Designing a minibinder for an archaeal metal-sulfur cluster assembly factor

A protein surface that mixes greasy and charged side chains poses a chemical problem: a binder has to cover the nonpolar parts without stranding the charges away from water or a partner. This site on the metal-sulfur cluster assembly factor from a Thermoprotei archaeon is such a surface, with methionines, prolines and a tyrosine among lysines and glutamates.

The target sequence was: MSDLEKRIWDALREIMDPEIGLNIVDAGLVRDIKIEDGKVTVLFRPTSPFCPLMKYFAVMIKKRVEEVEGVKEVKVETVFP

The starting binder, 79 residues long, was: SERRESRSERRREFREYVRKFRSSVRFFLRIVRQAPPKPGDDDDDDDYDVYFGKREIRYIIRMFLRQIAIRVRRELRQN

Here is the predicted structure of the unmutated complex.
């Protein structure tokens, strides 16, 4: 695992799900990340399409990962199974 | 002893849990404060909420407070 990828995962683990009290990685809300030349795609897997926190998670993921040194661009893609 | 070590570990885990919640709340509030201005905003306060409306912000904060309260209550019951 590259140093950049490790730092991105660490940033994601700092984001807490306020409904269940786990960070979003441990809660299973991040399926994977893809990195290409500092362009990061986070594959977000919500538990429900009607979750009122979907925007909260998308914004938190995007903004937190954007702050990681070496990251040029962040996309958050919603995936289903 | 094992009892002292177990109690110390539980307290450390609780403090780390609280730290992570606080970090998320602080980061969320920073996003709300730094949000770009909305065109045609009719909000009655500072316009920091282009990503989130004021009701949505209250809802999210209330959920964080609820989670902390649950954990504190659990810790108190273990005494």
């Amino acid at each position: 695992m590259s140093d950049l990828e490790k730092r991105i995962w660490d940033a994601l683990r700092e984001i807490m799900d306020p409904e269940i009290g786990l960070n979003i990685v441990d809660a299973g809300l991040v399926r994977d990340i893809k990195i290409e030349d500092g362009k990061v795609t986070v594959l977000f897997r919500p538990t429900s399409p009607f979750c009122p926190l979907m925007k909260y998670f998308a914004v938190m993921i995007k903004k937190r990962v954007e702050e990681v040194e070496g990251v040029k661009e962040v996309k958050v893609e919603t995936v289903f199974p | 002893s094992e009892r002292r070590e177990s109690r110390s570990e539980r307290r450390r885990e609780f403090r780390e849990y609280v730290r992570k919640f606080r970090s998320s709340v602080r980061f969320f509030l920073r996003i709300v404060r730094q949000a770009p201005p909305k065109p045609g905003d009719d909000d009655d306060d500072d316009d920091y909420d282009v990503y989130f409306g004021k009701r949505e912000i209250r809802y999210i904060i209330r959920m964080f407070l609820r989670q902390i309260a649950i954990r504190v209550r659990r810790e108190l019951r273990q005494n």

All structures and outcomes here were computed from predicted interfaces, not measured. The binder met the target with two helices and the loop between them. Each design mutated the parent sequence, meaning the best binder so far, and replaced it only by ranking better.

The first design combined Arg19Val, Phe28Leu and Arg30Leu in the first helix. The arginines had formed salt bridges with target Glu14 and Glu67, and the phenylalanine had rested on target Tyr56 and Met60. It ranked far worse. Both bridges vanished and Leu28 only grazed its partners, so lost charge pairing and looser packing may both have contributed.

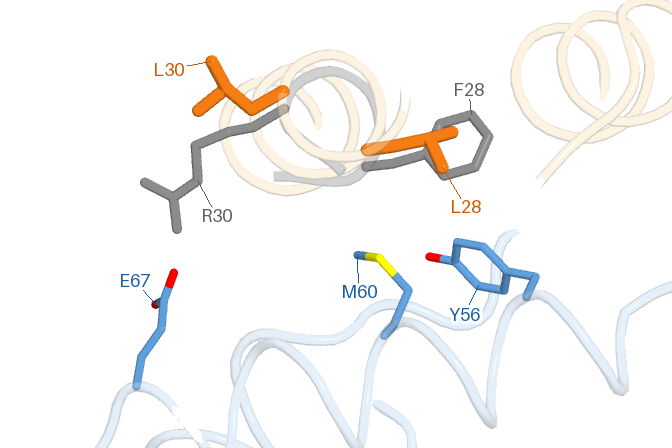
Phe28Leu and Arg30Leu near target Tyr56, Met60 and Glu67, with old side chains gray, new ones orange and target residues blue. Dashes in these pictures mark polar contacts in a single prediction; the description keeps to bonds found in a majority of the models.

Next came Ile31Leu, Phe52Tyr and Gln67Leu. Ile31 had touched target Val59 and Lys63, the loop's Phe52 had covered target Lys55, Tyr56 and Val59, and the second helix's Gln67 had hydrogen-bonded to the target backbone at Glu19. The set was predicted to be very harmful. No reliable bound arrangement emerged, leaving the cause unclear.

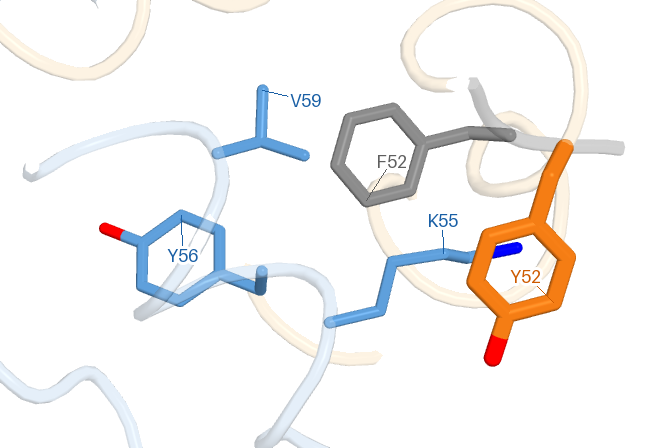
Phe52Tyr, laid onto the parent's pose, beside target Lys55, Tyr56 and Val59.

Tyr51Met, Phe52Tyr and Glu56Ala altered three neighbors of target Lys55, which had offered it a backbone hydrogen bond, packing and a salt bridge, respectively. This design ranked worse. Met51 lay against target Tyr56 and Val59, but Tyr52 made little contact and the bridge was gone, which probably loosened this region.

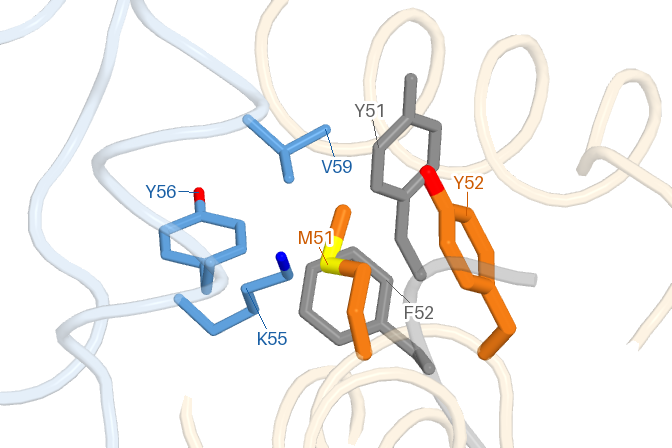
Tyr51Met and Phe52Tyr near target Lys55, Tyr56 and Val59, with the old binder laid onto the new pose.

Ser23Arg, Phe27Ile and Phe52Asp changed that loop phenylalanine, a serine hydrogen-bonded to target Arg64, and a ring spanning target Met60, Lys63, Arg64 and Glu67. They were predicted to destabilize the complex greatly. Ile27 reached only target Met60, Asp52 had no stable partner, and Arg23 paired with target Glu14 but approached the target's positive Arg64. Losing two rings was a plausible cause.

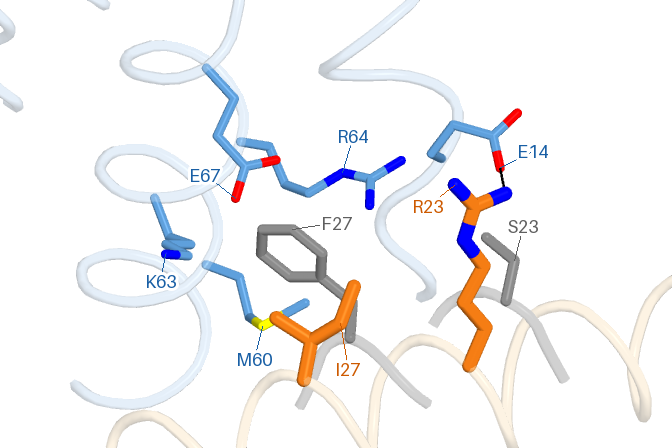
Phe27Ile and Ser23Arg with target Glu14, Met60, Lys63, Arg64 and Glu67.

Asp47Tyr changed a loop residue with no lasting target contact. It was predicted to be harmless, though no gain. The tyrosine found no partner either.

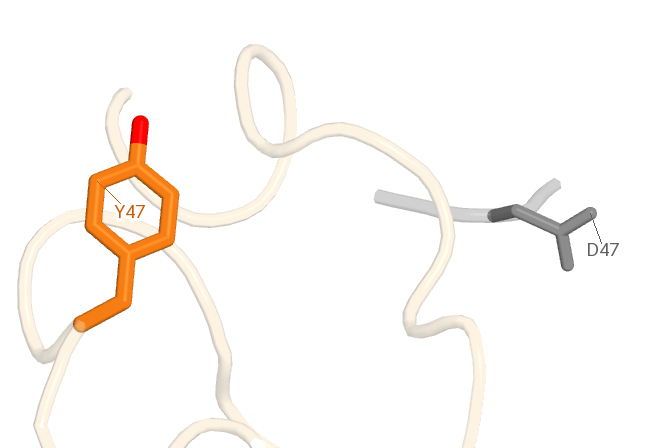
Asp47Tyr, with the old binder laid onto the new pose and no target residue nearby.

Val25Met changed a first-helix residue that also lacked a lasting target contact. It was predicted to improve binding, and this design became the parent sequence. Met25 stayed off the target. Elsewhere, binder Gln67 gained a hydrogen bond to the backbone of target Pro18, while binder Ser23 and Ser24 each lost one. The contacts did not clearly explain the gain.

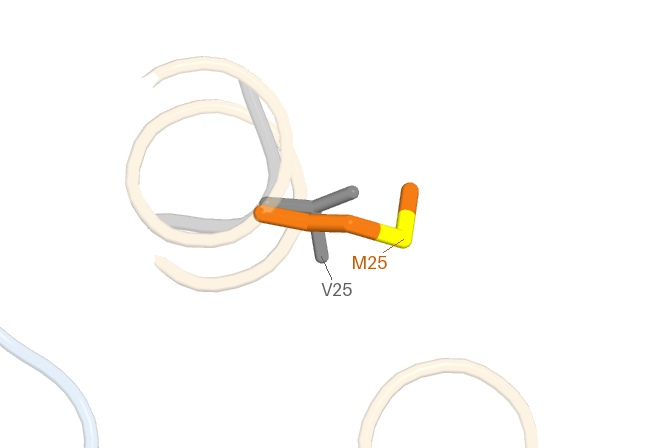
Val25Met, with no target residue close enough to draw.

Asp47Tyr was then tried in the new parent sequence, where the aspartate touched target Lys62. The ranking hardly moved. That contact disappeared, suggesting it was worth little.

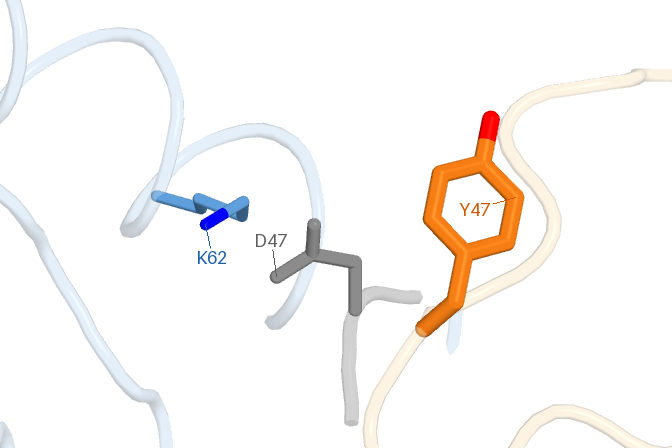
Asp47Tyr near target Lys62.

In the second helix, Tyr59Phe removed the hydroxyl from a ring that just brushed target Pro52. The prediction was neutral. Phenylalanine brushed the same proline, so the hydroxyl seemed dispensable.

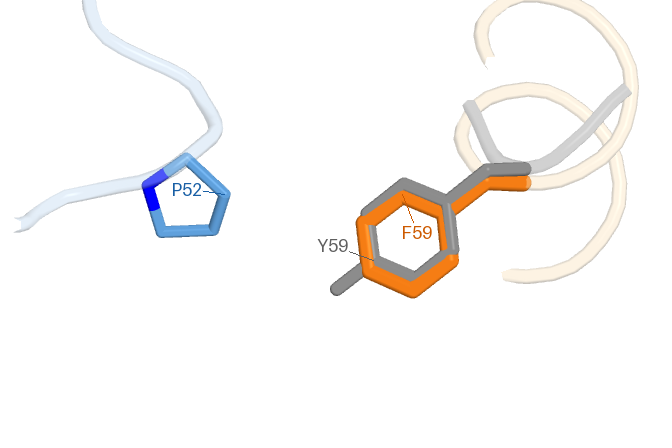
Tyr59Phe beside target Pro52.

Phe52Leu, on its own, replaced the ring lying across target Lys55, Tyr56 and Val59. It was predicted to impair binding. Of those three partners, leucine kept only the lysine, probably because a small branched side chain cannot span as much surface as a flat ring.

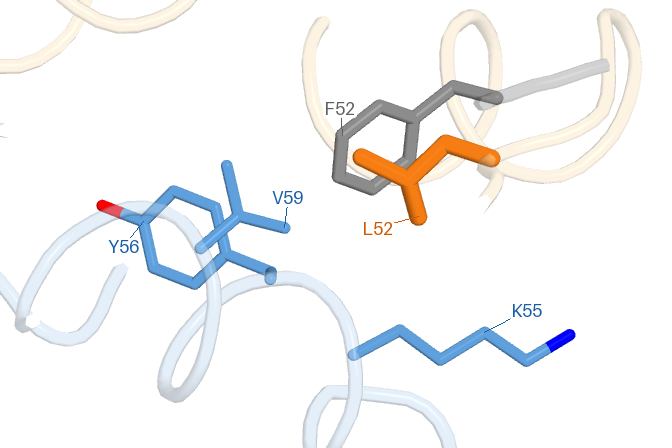
Phe52Leu with target Lys55, Tyr56 and Val59.

Asp41Ala removed a loop charge that had no regular partner on the target. The design ranked about the same. Alanine made no contact either, as expected outside the interface.

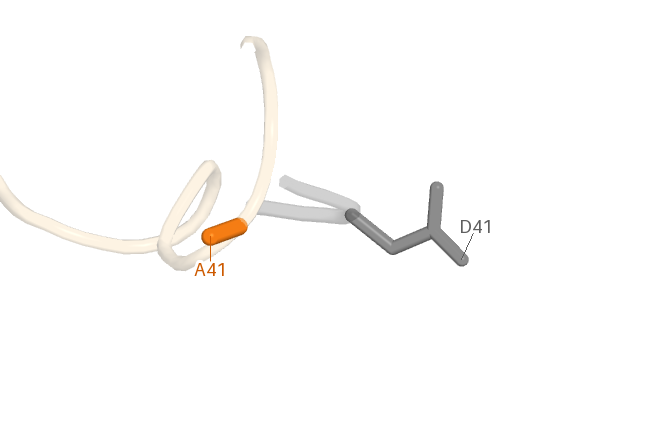
Asp41Ala, with the old binder laid onto the new pose and no target residue nearby.

Ser24Leu, Phe28Trp and Arg30Ile replaced a serine hydrogen-bonded to the backbone of target Met16, the ring on target Tyr56 and Met60, and the partner of target Glu67. The result ranked far worse. Leu24 met target Tyr56 and Met60, Trp28 kept only the tyrosine, and both polar links were lost. The added bulk may have shifted the helix.

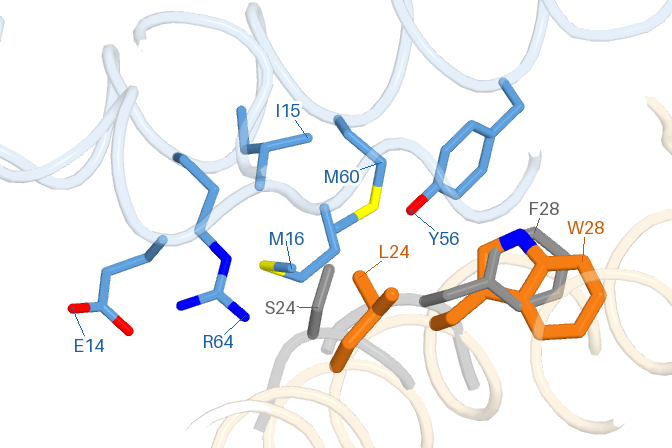
Ser24Leu and Phe28Trp among target residues including Met16, Tyr56 and Met60.

Phe27Asn, Phe28Leu and Glu56Phe changed both rings on target Met60 and the acid paired with target Lys55. Together they were predicted to be severely harmful. The binder could not be placed with confidence, perhaps because nonpolar surface and a salt bridge were removed at once.

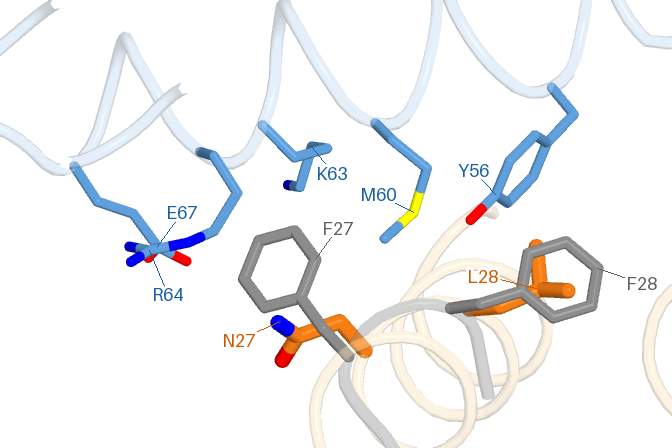
Phe27Asn and Phe28Leu with target Tyr56, Met60, Lys63, Arg64 and Glu67.

Another design carried Lys20Tyr, Glu56Tyr and Gln67Ala. The original residues had met target Met16, Lys55 and the backbone of Pro18 and Glu19, respectively. It ranked far below the parent sequence. There was no trustworthy pose to inspect, though the new side chains could not have reproduced the salt bridge or the glutamine's hydrogen bonds.

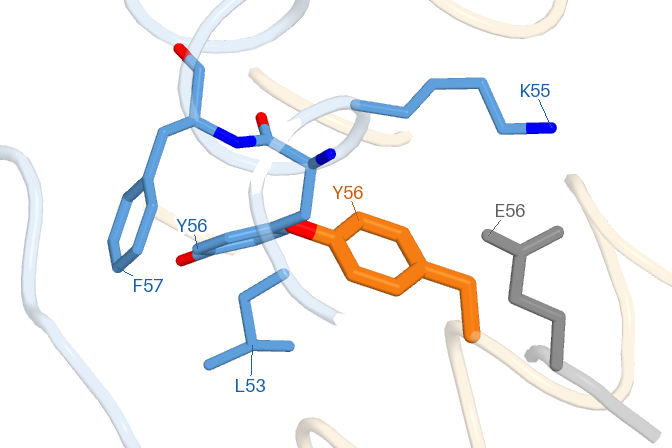
Glu56Tyr, laid onto the parent's pose, near target Leu53, Lys55, Tyr56 and Phe57.

Phe28Leu, Ile31Glu and Glu56Asp altered the packing on target Tyr56, Val59, Met60 and Lys63 and shortened the partner of target Lys55. Strong destabilization of the complex was predicted. The binder's placement was uncertain, and putting a charge against nonpolar surface was one possible reason.

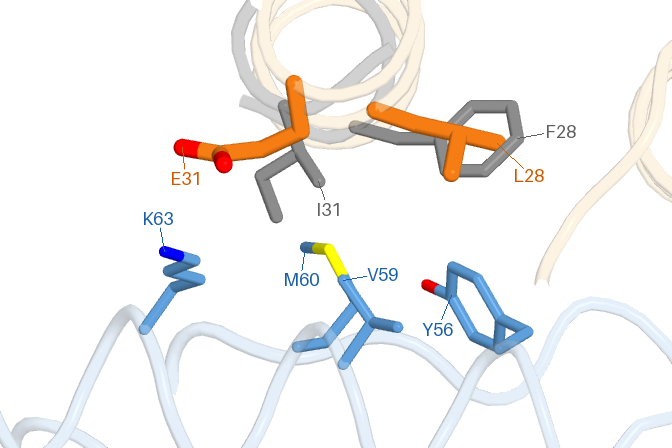
Ile31Glu and Phe28Leu with target Tyr56, Val59, Met60 and Lys63.

Lys20Pro, Tyr51Ile and Phe52Leu changed a lysine resting on target Met16 and both loop rings near target Lys55. The combination ranked worse. Pro20 kept its contact and Ile51 kept the backbone hydrogen bond, but Leu52 again reached only target Lys55. Since Phe52Leu had ranked worse alone, it might have been enough here.

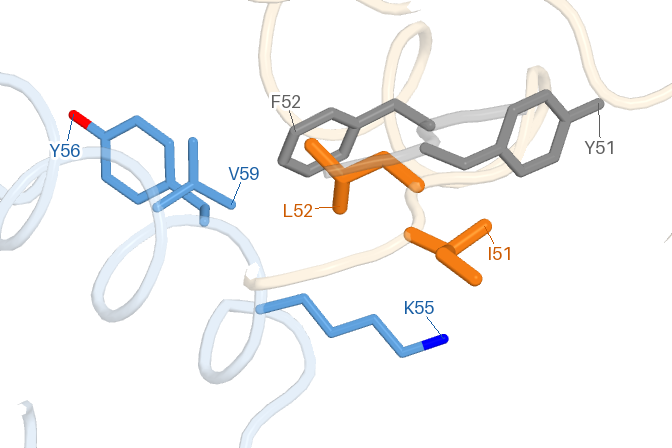
Phe52Leu and Tyr51Ile beside target Lys55, Tyr56 and Val59.

Arg19Gln, Phe28Ile and Tyr51Trp replaced the partner of target Glu14, the ring on target Tyr56 and Met60, and the residue whose backbone bonded to target Lys55. They were predicted to impair binding greatly. Gln19 lost the bridge, Ile28 kept both neighbors, and Trp51 added packing on target Val59 and Lys63. Binder Phe21 and Ser24 also lost contacts, hinting that the first helix sat less well.

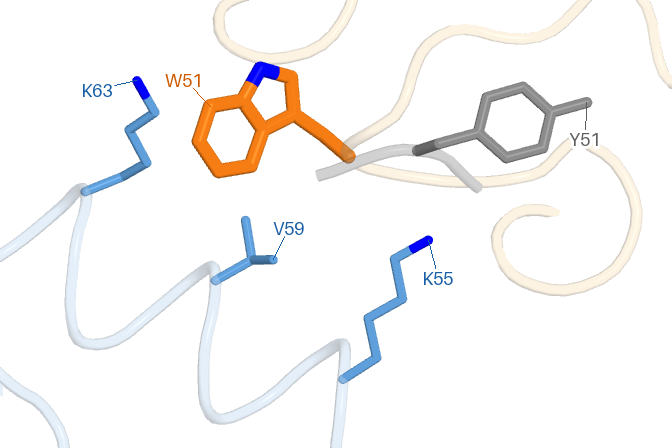
Tyr51Trp with target Lys55, Val59 and Lys63.

Phe27Tyr, Ile31Val and Asp47Gly changed two residues lying against target Lys63 and the aspartate touching target Lys62. This set was predicted to be harmless, ranking about level. Tyr27 kept the ring's contacts and added hydrogen bonds to target Glu67 and the Lys63 backbone, while Val31 touched target Met60 and Lys63. Conserving aromatic and branched character probably preserved the fit.

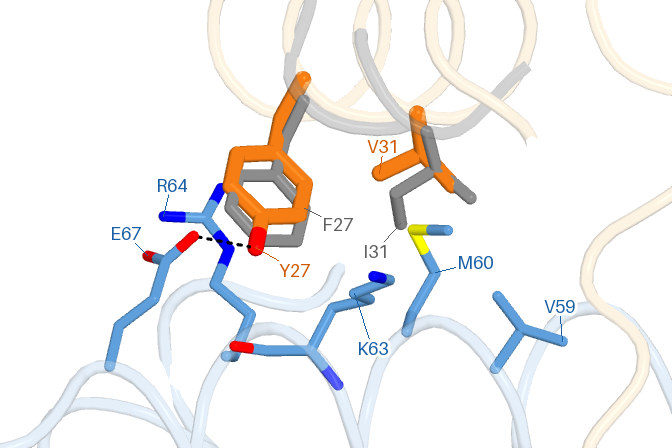
Phe27Tyr and Ile31Val with target Val59, Met60, Lys63, Arg64 and Glu67.

Ser23Lys, Asp47Tyr and Met63Leu replaced a serine grazing target Glu14 and Arg64, the aspartate on target Lys62, and a methionine against target Pro18, Glu19 and Leu53. They were predicted to be helpful and were carried forward. Lys23 took over the salt bridge to target Glu14 from binder Arg19, and Leu63 nestled against target Pro18 and Leu53. As Asp47Tyr had been neutral alone, the gain likely involved one or both of the other mutations.

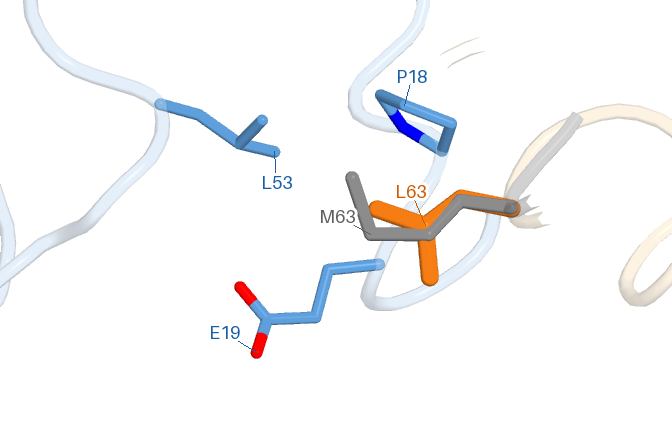
Met63Leu beside target Pro18, Glu19 and Leu53.

That design was the best overall. It carried Ser23Lys, Val25Met, Asp47Tyr and Met63Leu, ranked better than the start, and had a confidently predicted interface.

Its sequence was: SERRESRSERRREFREYVRKFRKSMRFFLRIVRQAPPKPGDDDDDDYYDVYFGKREIRYIIRLFLRQIAIRVRRELRQN

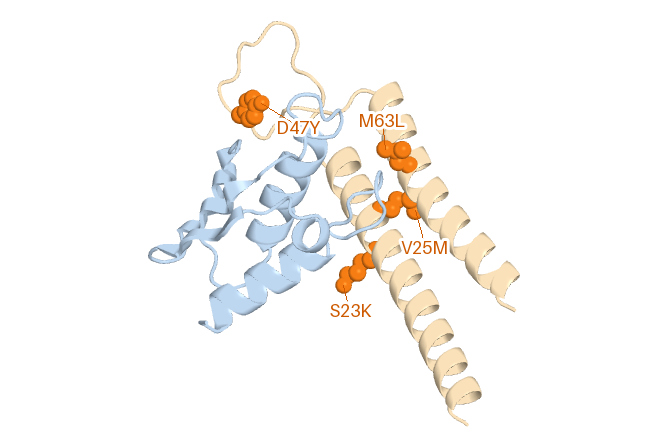
The final complex, with the target pale blue, the binder pale orange and side chains that differ from the start as orange spheres.

The predictions favored a binder that covered target Tyr56, Val59 and Met60 with rings. The clearest case was binder Phe52, where leucine alone ranked worse. Position 27 accepted phenylalanine or tyrosine, and position 31 isoleucine or valine. Every design replacing Phe28 ranked far worse, though none changed it alone. Binder Phe21, Ile60, Leu63 and Phe64 extended the nonpolar face, and methionine was favored over valine at position 25.

Around that face, the favored design paired binder Lys23, Arg30 and Glu56 with target Glu14, Glu67 and Lys55, and used the small Ser24 and the amide of Gln67 to hydrogen-bond to the target backbone. Binder positions 41, 47 and 59 tolerated the mutations tried. The predictions argued against shrinking the central rings, putting acids at packing positions, or trading those polar links for greasy side chains, although most of that evidence came from mutations made in combination.